# Designing a minibinder for a fasciclin domain-containing protein

The target was a fasciclin domain-containing protein.

Target sequence: MNRFTTCLLAGLALVLSATATAAPGKRPGGDSIVDIAVSDGRFTTLVDLVVAAGLADTLSSAGQFTVFAPTDDAFGVDATTLIGVVTGVCGSEEAALAALTNVLLYHVTDGRRFSNSVINRNNSKPIEMLNGSYVLATPGLMIIDENTDTPDANIVTGLFDISASNGVVHVIDQVLFPAELCL

Starting binder sequence: SHIVKRLLRLFKRFKNPEFIDRFVEIFKRAKDRERLVRKLEEFAEKYPEPSEGEFEEFLRELEELVQ

The two are predicted to dock like this:
Amino acid sequence: MNRFTTCLLAGLALVLSATATAAPGKRPGGDSIVDIAVSDGRFTTLVDLVVAAGLADTLSSAGQFTVFAPTDDAFGVDATTLIGVVTGVCGSEEAALAALTNVLLYHVTDGRRFSNSVINRNNSKPIEMLNGSYVLATPGLMIIDENTDTPDANIVTGLFDISASNGVVHVIDQVLFPAELCL
Amino acid sequence: SHIVKRLLRLFKRFKNPEFIDRFVEIFKRAKDRERLVRKLEEFAEKYPEPSEGEFEEFLRELEELVQ
Repeated sequence: MNRFTTCLLAGLALVLSATATAAPGKRPGGDSIVDIAVSDGRFTTLVDLVVAAGLADTLSSAGQFTVFAPTDDAFGVDATTLIGVVTGVCGSEEAALAALTNVLLYHVTDGRRFSNSVINRNNSKPIEMLNGSYVLATPGLMIIDENTDTPDANIVTGLFDISASNGVVHVIDQVLFPAELCL
Repeated sequence: SHIVKRLLRLFKRFKNPEFIDRFVEIFKRAKDRERLVRKLEEFAEKYPEPSEGEFEEFLRELEELVQ
């Protein structure tokens, strides 16, 4: 009978619809960094890489993190293509996933860091990322990675200081790469 | 080397998924990957907005190079 919930639901459904209700269902404290990235739809490559690297649980955890999140446009390719490119560079898919895990950790720093903490108006500020390497945050809202051959990432105007239950997201327009890709 | 970042910049410019997929398959087989990246950079400089025929000709040349 009630496996299909055919019992009397008309009356009960009307009562539920008449309750104005707050819809519980999100985890306590609001959306995590990962929840925001998934629901936004502009971070599909980032999310797929986080899953492939086995970092989804870490970045959903109760800690406080700050993420410099590249958009899909910042990647320019999907996760499968990027894994393929890095496989070519590092010699195997296992090595590529290890390299990309390190790259993902290079986008994350510990702590809940809004722009007024990340940026010093007078000087560029080094920030230690979770992979142990540093980025440099400039007064001009650039994030300088260890790669000297290409343009640096910009924090996207209007898409920063995004509060999550477990941290802060700043959207960036380029992928950050540590000096050594293959481990 | 910053091969991945160089490739991503060019792939964003071309916005051609079929070309990208075929290039990556050749790239994974290559013994001299830096040479392939330089070839792609030269192609991009010569053809700022490549035609489908120009992409095909280039891929054919790369296939011969990595045999």

Nothing here was measured in a lab: all structures and effects on binding are computational predictions.

## Helix 1 and its supporting helices

The first trial made two replacements in the starting binder, K12M and K28H. K12, on helix 1, had hydrogen-bonded to the target's Q174 and the backbone of A74, and lay against A74, F75 and G76. K28, on helix 2, had rested on the target's G84 and T87.

The thing to know about this pair is that it greatly weakened the predicted interaction. The variant had no dependable placement on the target. Methionine cannot donate lysine's side-chain hydrogen bonds, which may have mattered, but either replacement could have been responsible. The starting design remained the reference, the best so far.

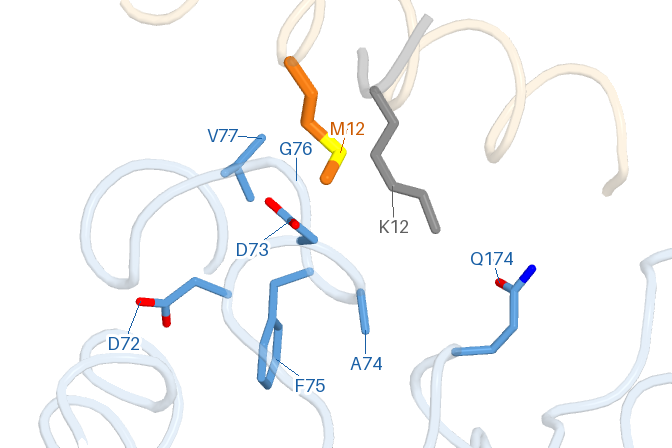
K12M near the target's A74, G76 and Q174, overlaid on the earlier design's pose, with the old side chain gray, the new one orange and target residues blue. Here and below, any dashes link polar atoms that lie close in one sampled model; the text counts only contacts that most of the models share.

Next came L8M, on helix 1, where leucine had sat against the target's V77, L82 and F177. This one helped predicted binding, and the variant became the reference.

M8 touched F75, L82, V175 and F177. Methionine is unbranched and more flexible than leucine, which probably let it reach further into this hydrophobic patch. Its neighbors shifted too: L7 met the target's V85, F11 met T81, and K12 traded its hydrogen bond to the A74 backbone for one to the D73 backbone. V4 lost touch with L181, and K12 with F75.

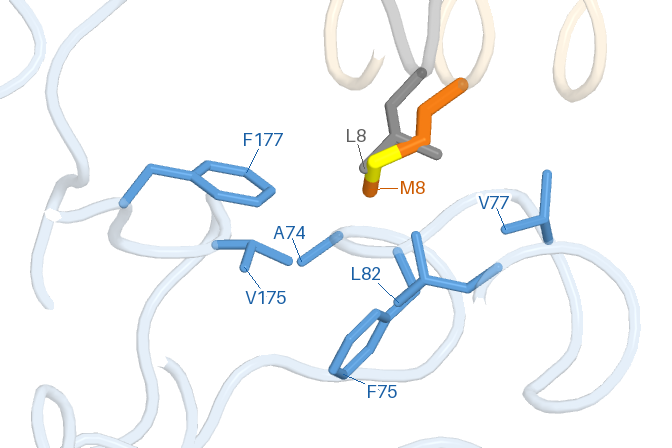
L8M among the target's F75, V77, L82, V175 and F177.

The third trial paired V4P with M8L. V4, early in helix 1, had nestled against the target's V85, V86 and F177, while M8 occupied the patch just described. The double variant was predicted to bind far worse and was dropped.

It yielded no reliable bound arrangement. Leucine at position 8 had supported an interface in the starting design, so proline was the likelier cause. It lacks a backbone amide hydrogen, and may have distorted the helix while removing valine's fit.

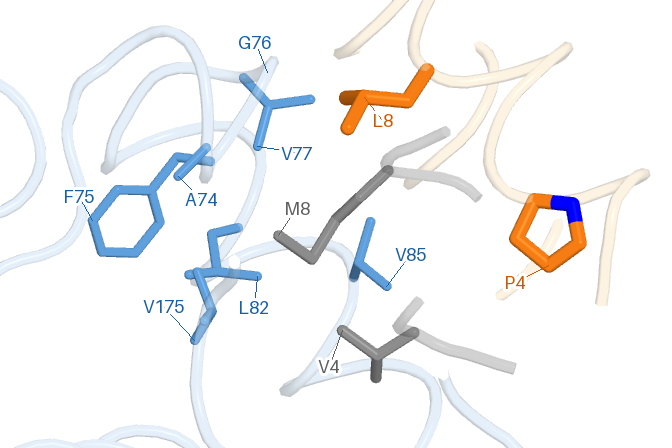
V4P and M8L near the target's F75, L82, V85 and V175, overlaid on the earlier design's pose.

L36I changed a residue in the binder's helix 3 that had no consistent contact with the target. In terms of predicted binding, it was a step backward from the reference and was not kept.

I36 also stayed clear of the target, so the contacts offered no explanation. Isoleucine branches close to the backbone and may have fitted the binder's own helices less comfortably.

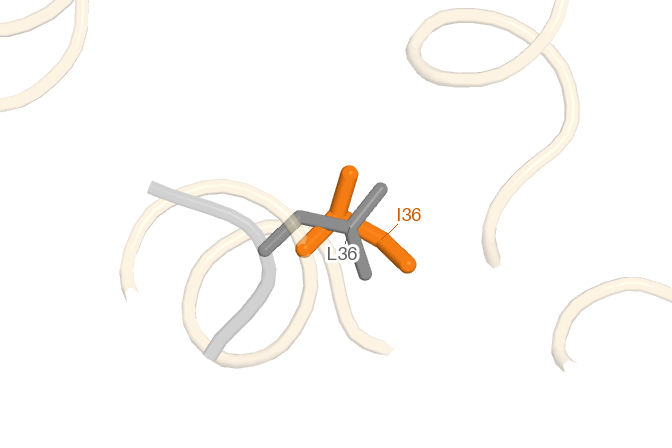
L36I, with no target residue close enough to be drawn.

## The N-terminus and the rest of the binding face

The fifth trial combined H2N and K5R. H2, in the binder's opening loop, had leaned on the target's D149. K5, on helix 1, had hydrogen-bonded to T150 and touched both T150 and F177. Predicted affinity improved, and both replacements entered the reference.

N2 made a backbone hydrogen bond to D149. R5 lay against P151 and F177 and hydrogen-bonded to Q174. Arginine's reach and broad polar tip may have suited these target loops, although the gain could not be assigned to either replacement.

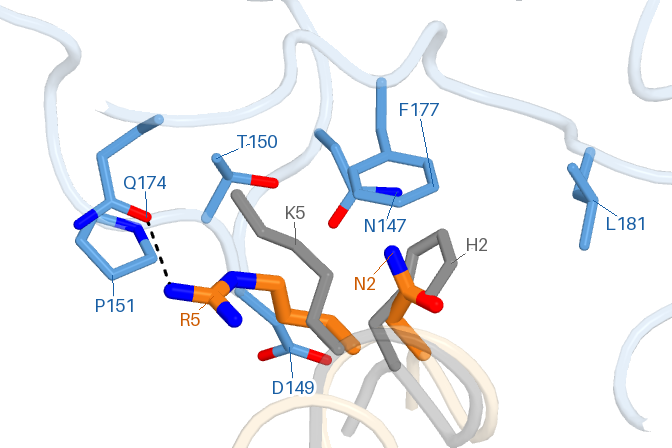
H2N and K5R beside the target's D149, T150, P151, Q174 and F177.

K28Q then altered the helix 2 lysine that rested on the target's G84 and T87. It left the predicted interaction essentially alone, so the reference kept K28.

Q28 hydrogen-bonded to the backbone of G84, perhaps making up for the lost packing. A positive charge did not seem necessary here.

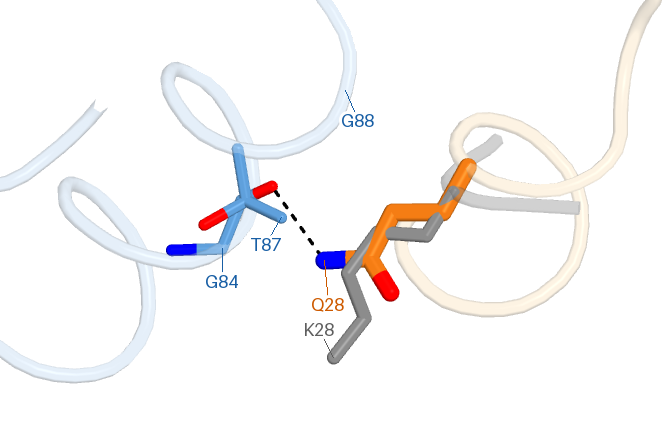
K28Q beside the target's G84, T87 and G88.

The seventh trial brought together N2Y and K12T. N2 had made its backbone hydrogen bond to the target's D149. K12 had formed a salt bridge with D73, hydrogen-bonded to that residue's backbone and touched G76. Together, the replacements badly hurt predicted binding, and neither was kept.

Y2 merely lay against D149, and R5 lost contact with P151. T12 touched G76 and hydrogen-bonded to its backbone, but the links to D73 were gone. A short, neutral threonine cannot supply lysine's salt bridge, a plausible cost, though the tyrosine may have contributed as well.

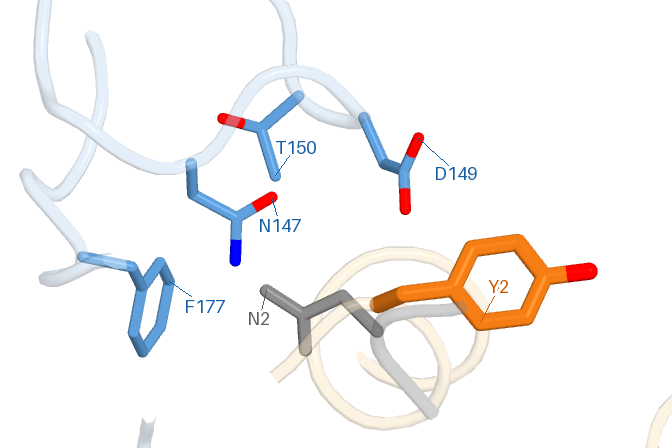
N2Y near the target's N147, D149, T150 and F177.

N2Y appeared again in the next trial, this time with M8F. In the reference, N2 bonded to the target's D149 and M8 fitted against F75, L82 and V175. This variant bound far worse in the prediction and was set aside.

No trustworthy docked position emerged. Tyrosine at position 2 had still allowed one in the previous trial, hinting that phenylalanine's rigid ring crowded the space methionine had filled. Neither replacement was tested alone.

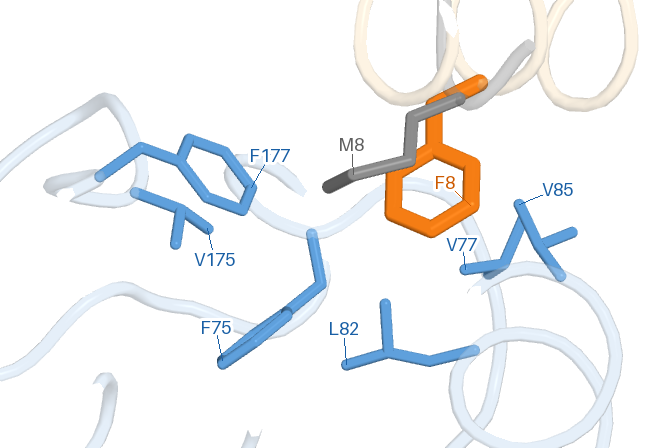
M8F among the target's F75, V77, L82, V175 and F177.

## Helices 2 and 3 and the target's G88

The ninth trial introduced R33K and S51T. R33, on helix 3, had touched the target's G88 and hydrogen-bonded to its backbone. S51, in a binder loop, had no lasting target contact. For modelled binding, the pair was an improvement over the reference, and both were carried forward.

K33 preserved the interactions with G88, while T51 stayed off the target. Elsewhere, R5 gained a salt bridge with the target's D145. A subtle change in how the binder sat might have helped, but the local contacts did not explain the gain or show which replacement produced it.

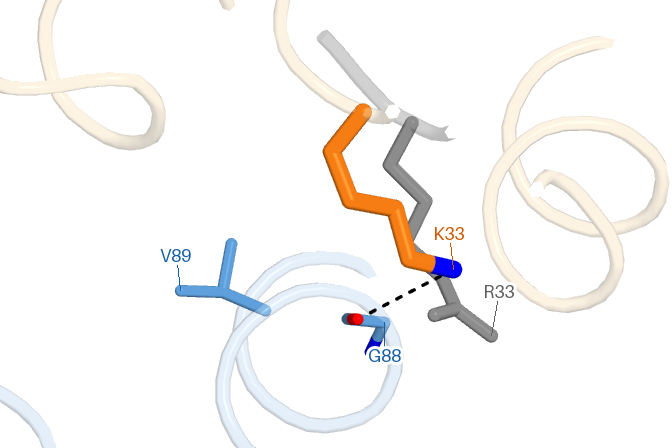
R33K next to the target's G88 and V89.

K12P and K28P followed, replacing the lysine that held the target's D73 and touched G76, and the one that lay on G84 and T87. Predicted affinity worsened, and both lysines stayed in the reference.

P12 retained only the G76 contact, and P28 touched G88. F11 picked up V85, but I20 lost T81 and K33 lost its hydrogen bond to G88. Prolines in two helices may have disturbed the binding face. Even so, the decline was smaller than with K12M and K28H, a difference the contacts left unexplained.

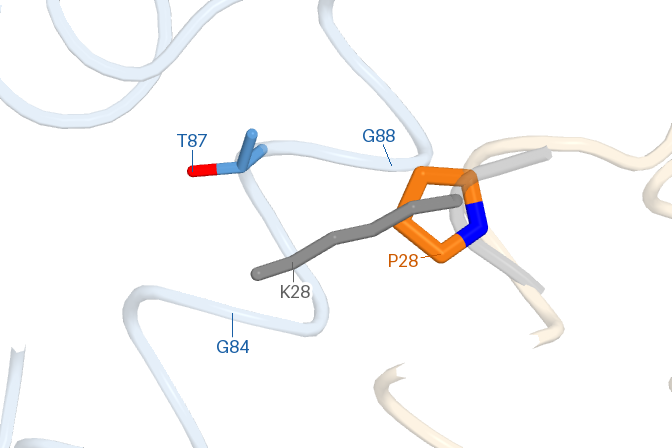
K28P near the target's G84, T87 and G88.

## Along the target's D145 to P151 loop

R9D reversed the charge of a helix 1 residue that only grazed the target's P151. The modelled interaction stayed about as strong, and the reference stood.

D9 had no regular target contact, and N2 lost its backbone hydrogen bond to D149. Neither that bond nor the positive charge at position 9 appeared essential.

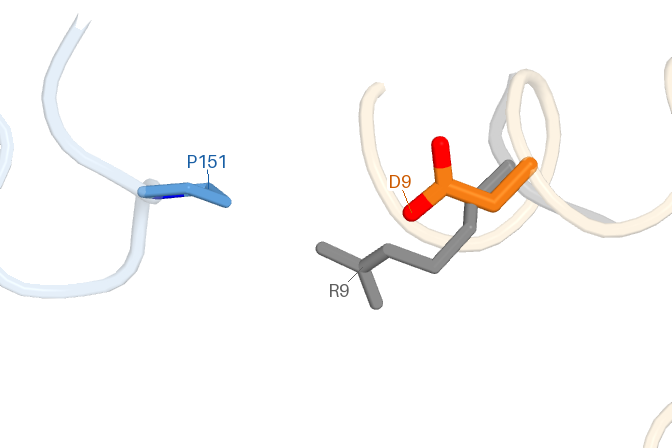
R9D near the target's P151.

Then came S1R, at the binder's very tip, where serine had just brushed the target's D149. It made no real difference to predicted binding and was not adopted.

R1 likewise only skimmed D149, and N2's hydrogen bond again disappeared. Opposite charges can attract, but a chain end may be too mobile to hold them together.

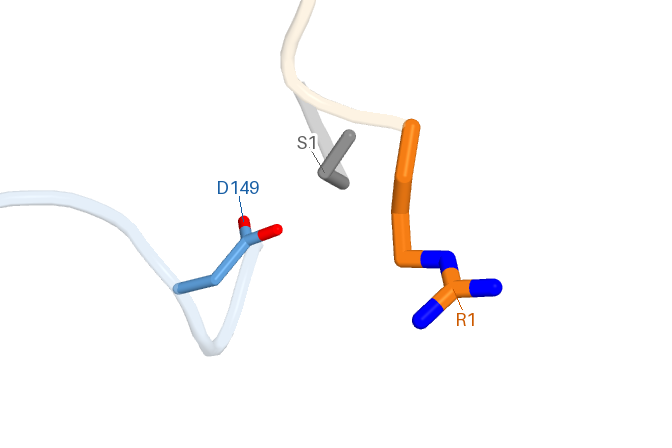
S1R near the target's D149.

R5E reversed another charge. In the reference, R5 had formed a salt bridge with the target's D145, hydrogen-bonded to the V175 backbone and lain against F177. The variant was predicted to bind about as well, so R5 remained.

E5 gave up those interactions and settled against T150 and P151. The new packing may have compensated, and salt bridges exposed to water often contribute less than their appearance suggests.

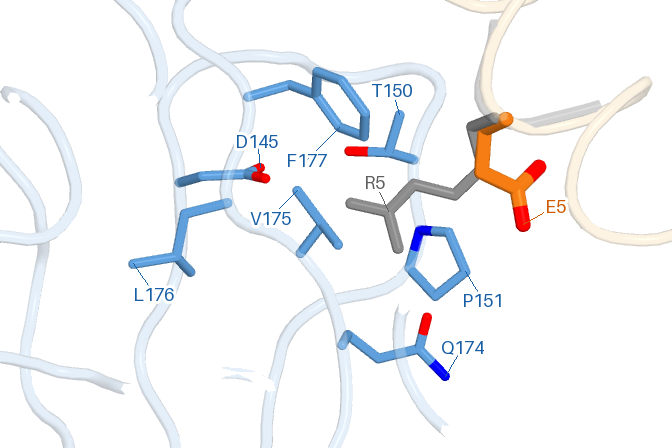
R5E among the target's D145, T150, P151, V175 and F177.

R9M returned to the arginine with only a glancing contact on the target's P151. For predicted binding, it was a large step backward, and the reference kept R9.

The variant could not be placed on the target with confidence, which the old contact did little to explain. Since aspartate had been tolerated, this position may prefer a polar side chain of either charge to a greasy one.

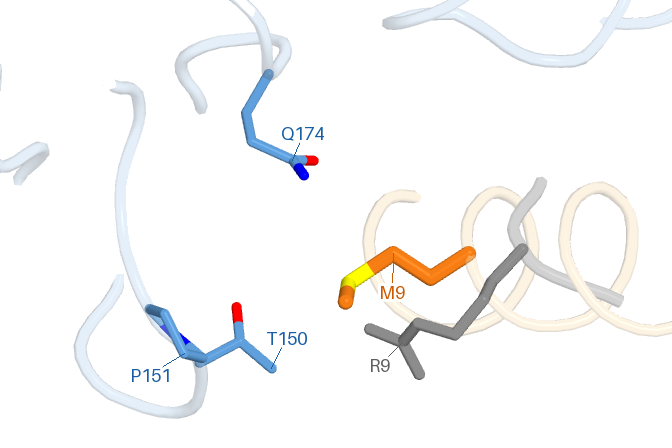
R9M near the target's T150, P151 and Q174.

Another trial joined R5A with F11W. R5 had engaged the target's D145, V175 and F177, while F11, further along helix 1, had rested on V77 and T81. Predicted affinity fell sharply, and both replacements were discarded.

A5 kept only F177, and W11 touched V77 and V85. V4 gained L181, R6 gained D149 and K12 gained A74. However, V4 and L7 both lost V85, and K12 lost its hydrogen bond to the D73 backbone. Given the tolerance of R5E, the bulky tryptophan may have displaced the helix, though alanine's reduced packing could also have mattered.

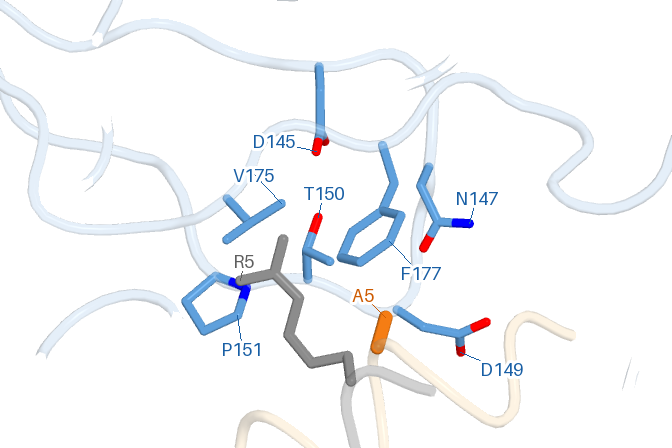
R5A near the target's D145, T150, P151, V175 and F177.

## What this target wants from a binder

The best design came from the ninth trial and carried H2N, K5R, L8M, R33K and S51T. It was predicted to bind far better than the start, with a confidently modelled interface.

Final binder sequence: SNIVRRLMRLFKRFKNPEFIDRFVEIFKRAKDKERLVRKLEEFAEKYPEPTEGEFEEFLRELEELVQ

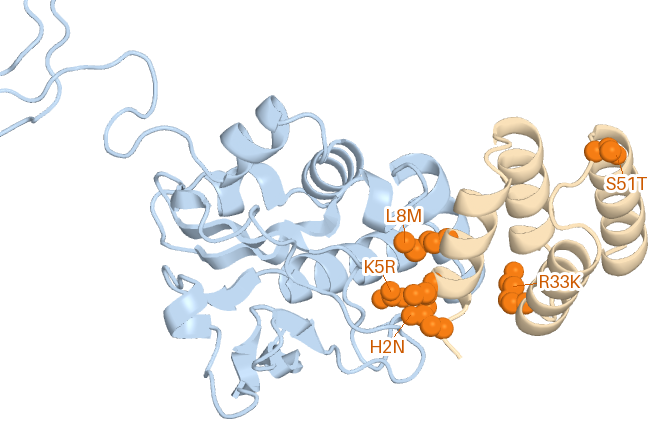
The final complex, with the target pale blue, the binder pale orange and side chains that differ from the start shown as orange spheres.

The predictions favored a hydrophobic face on helix 1. The binder's I3, V4, L7, M8 and F11 covered the target's F75, V77, T81, L82, V85, V86, V89, V175 and F177. Flexible methionine at position 8 was the only gain traced to a single replacement. From helix 2, I20, V24 and F27 extended that face along the target's T81 to V89 helix.

Around the edge, the predictions favored polar side chains: lysine at 12 reaching the target's D73, lysine at 33 bonding to the G88 backbone, and asparagine at 2 beside D149. Position 5 accepted arginine or glutamate, position 9 arginine or aspartate, and position 28 lysine or glutamine.

They disfavored methionine at 9 and isoleucine at 36, despite little or no target contact there. Prolines in the binding helices, larger aromatics at 2, 8 or 11, and loss of K12 also looked risky, although each was tested only alongside another replacement.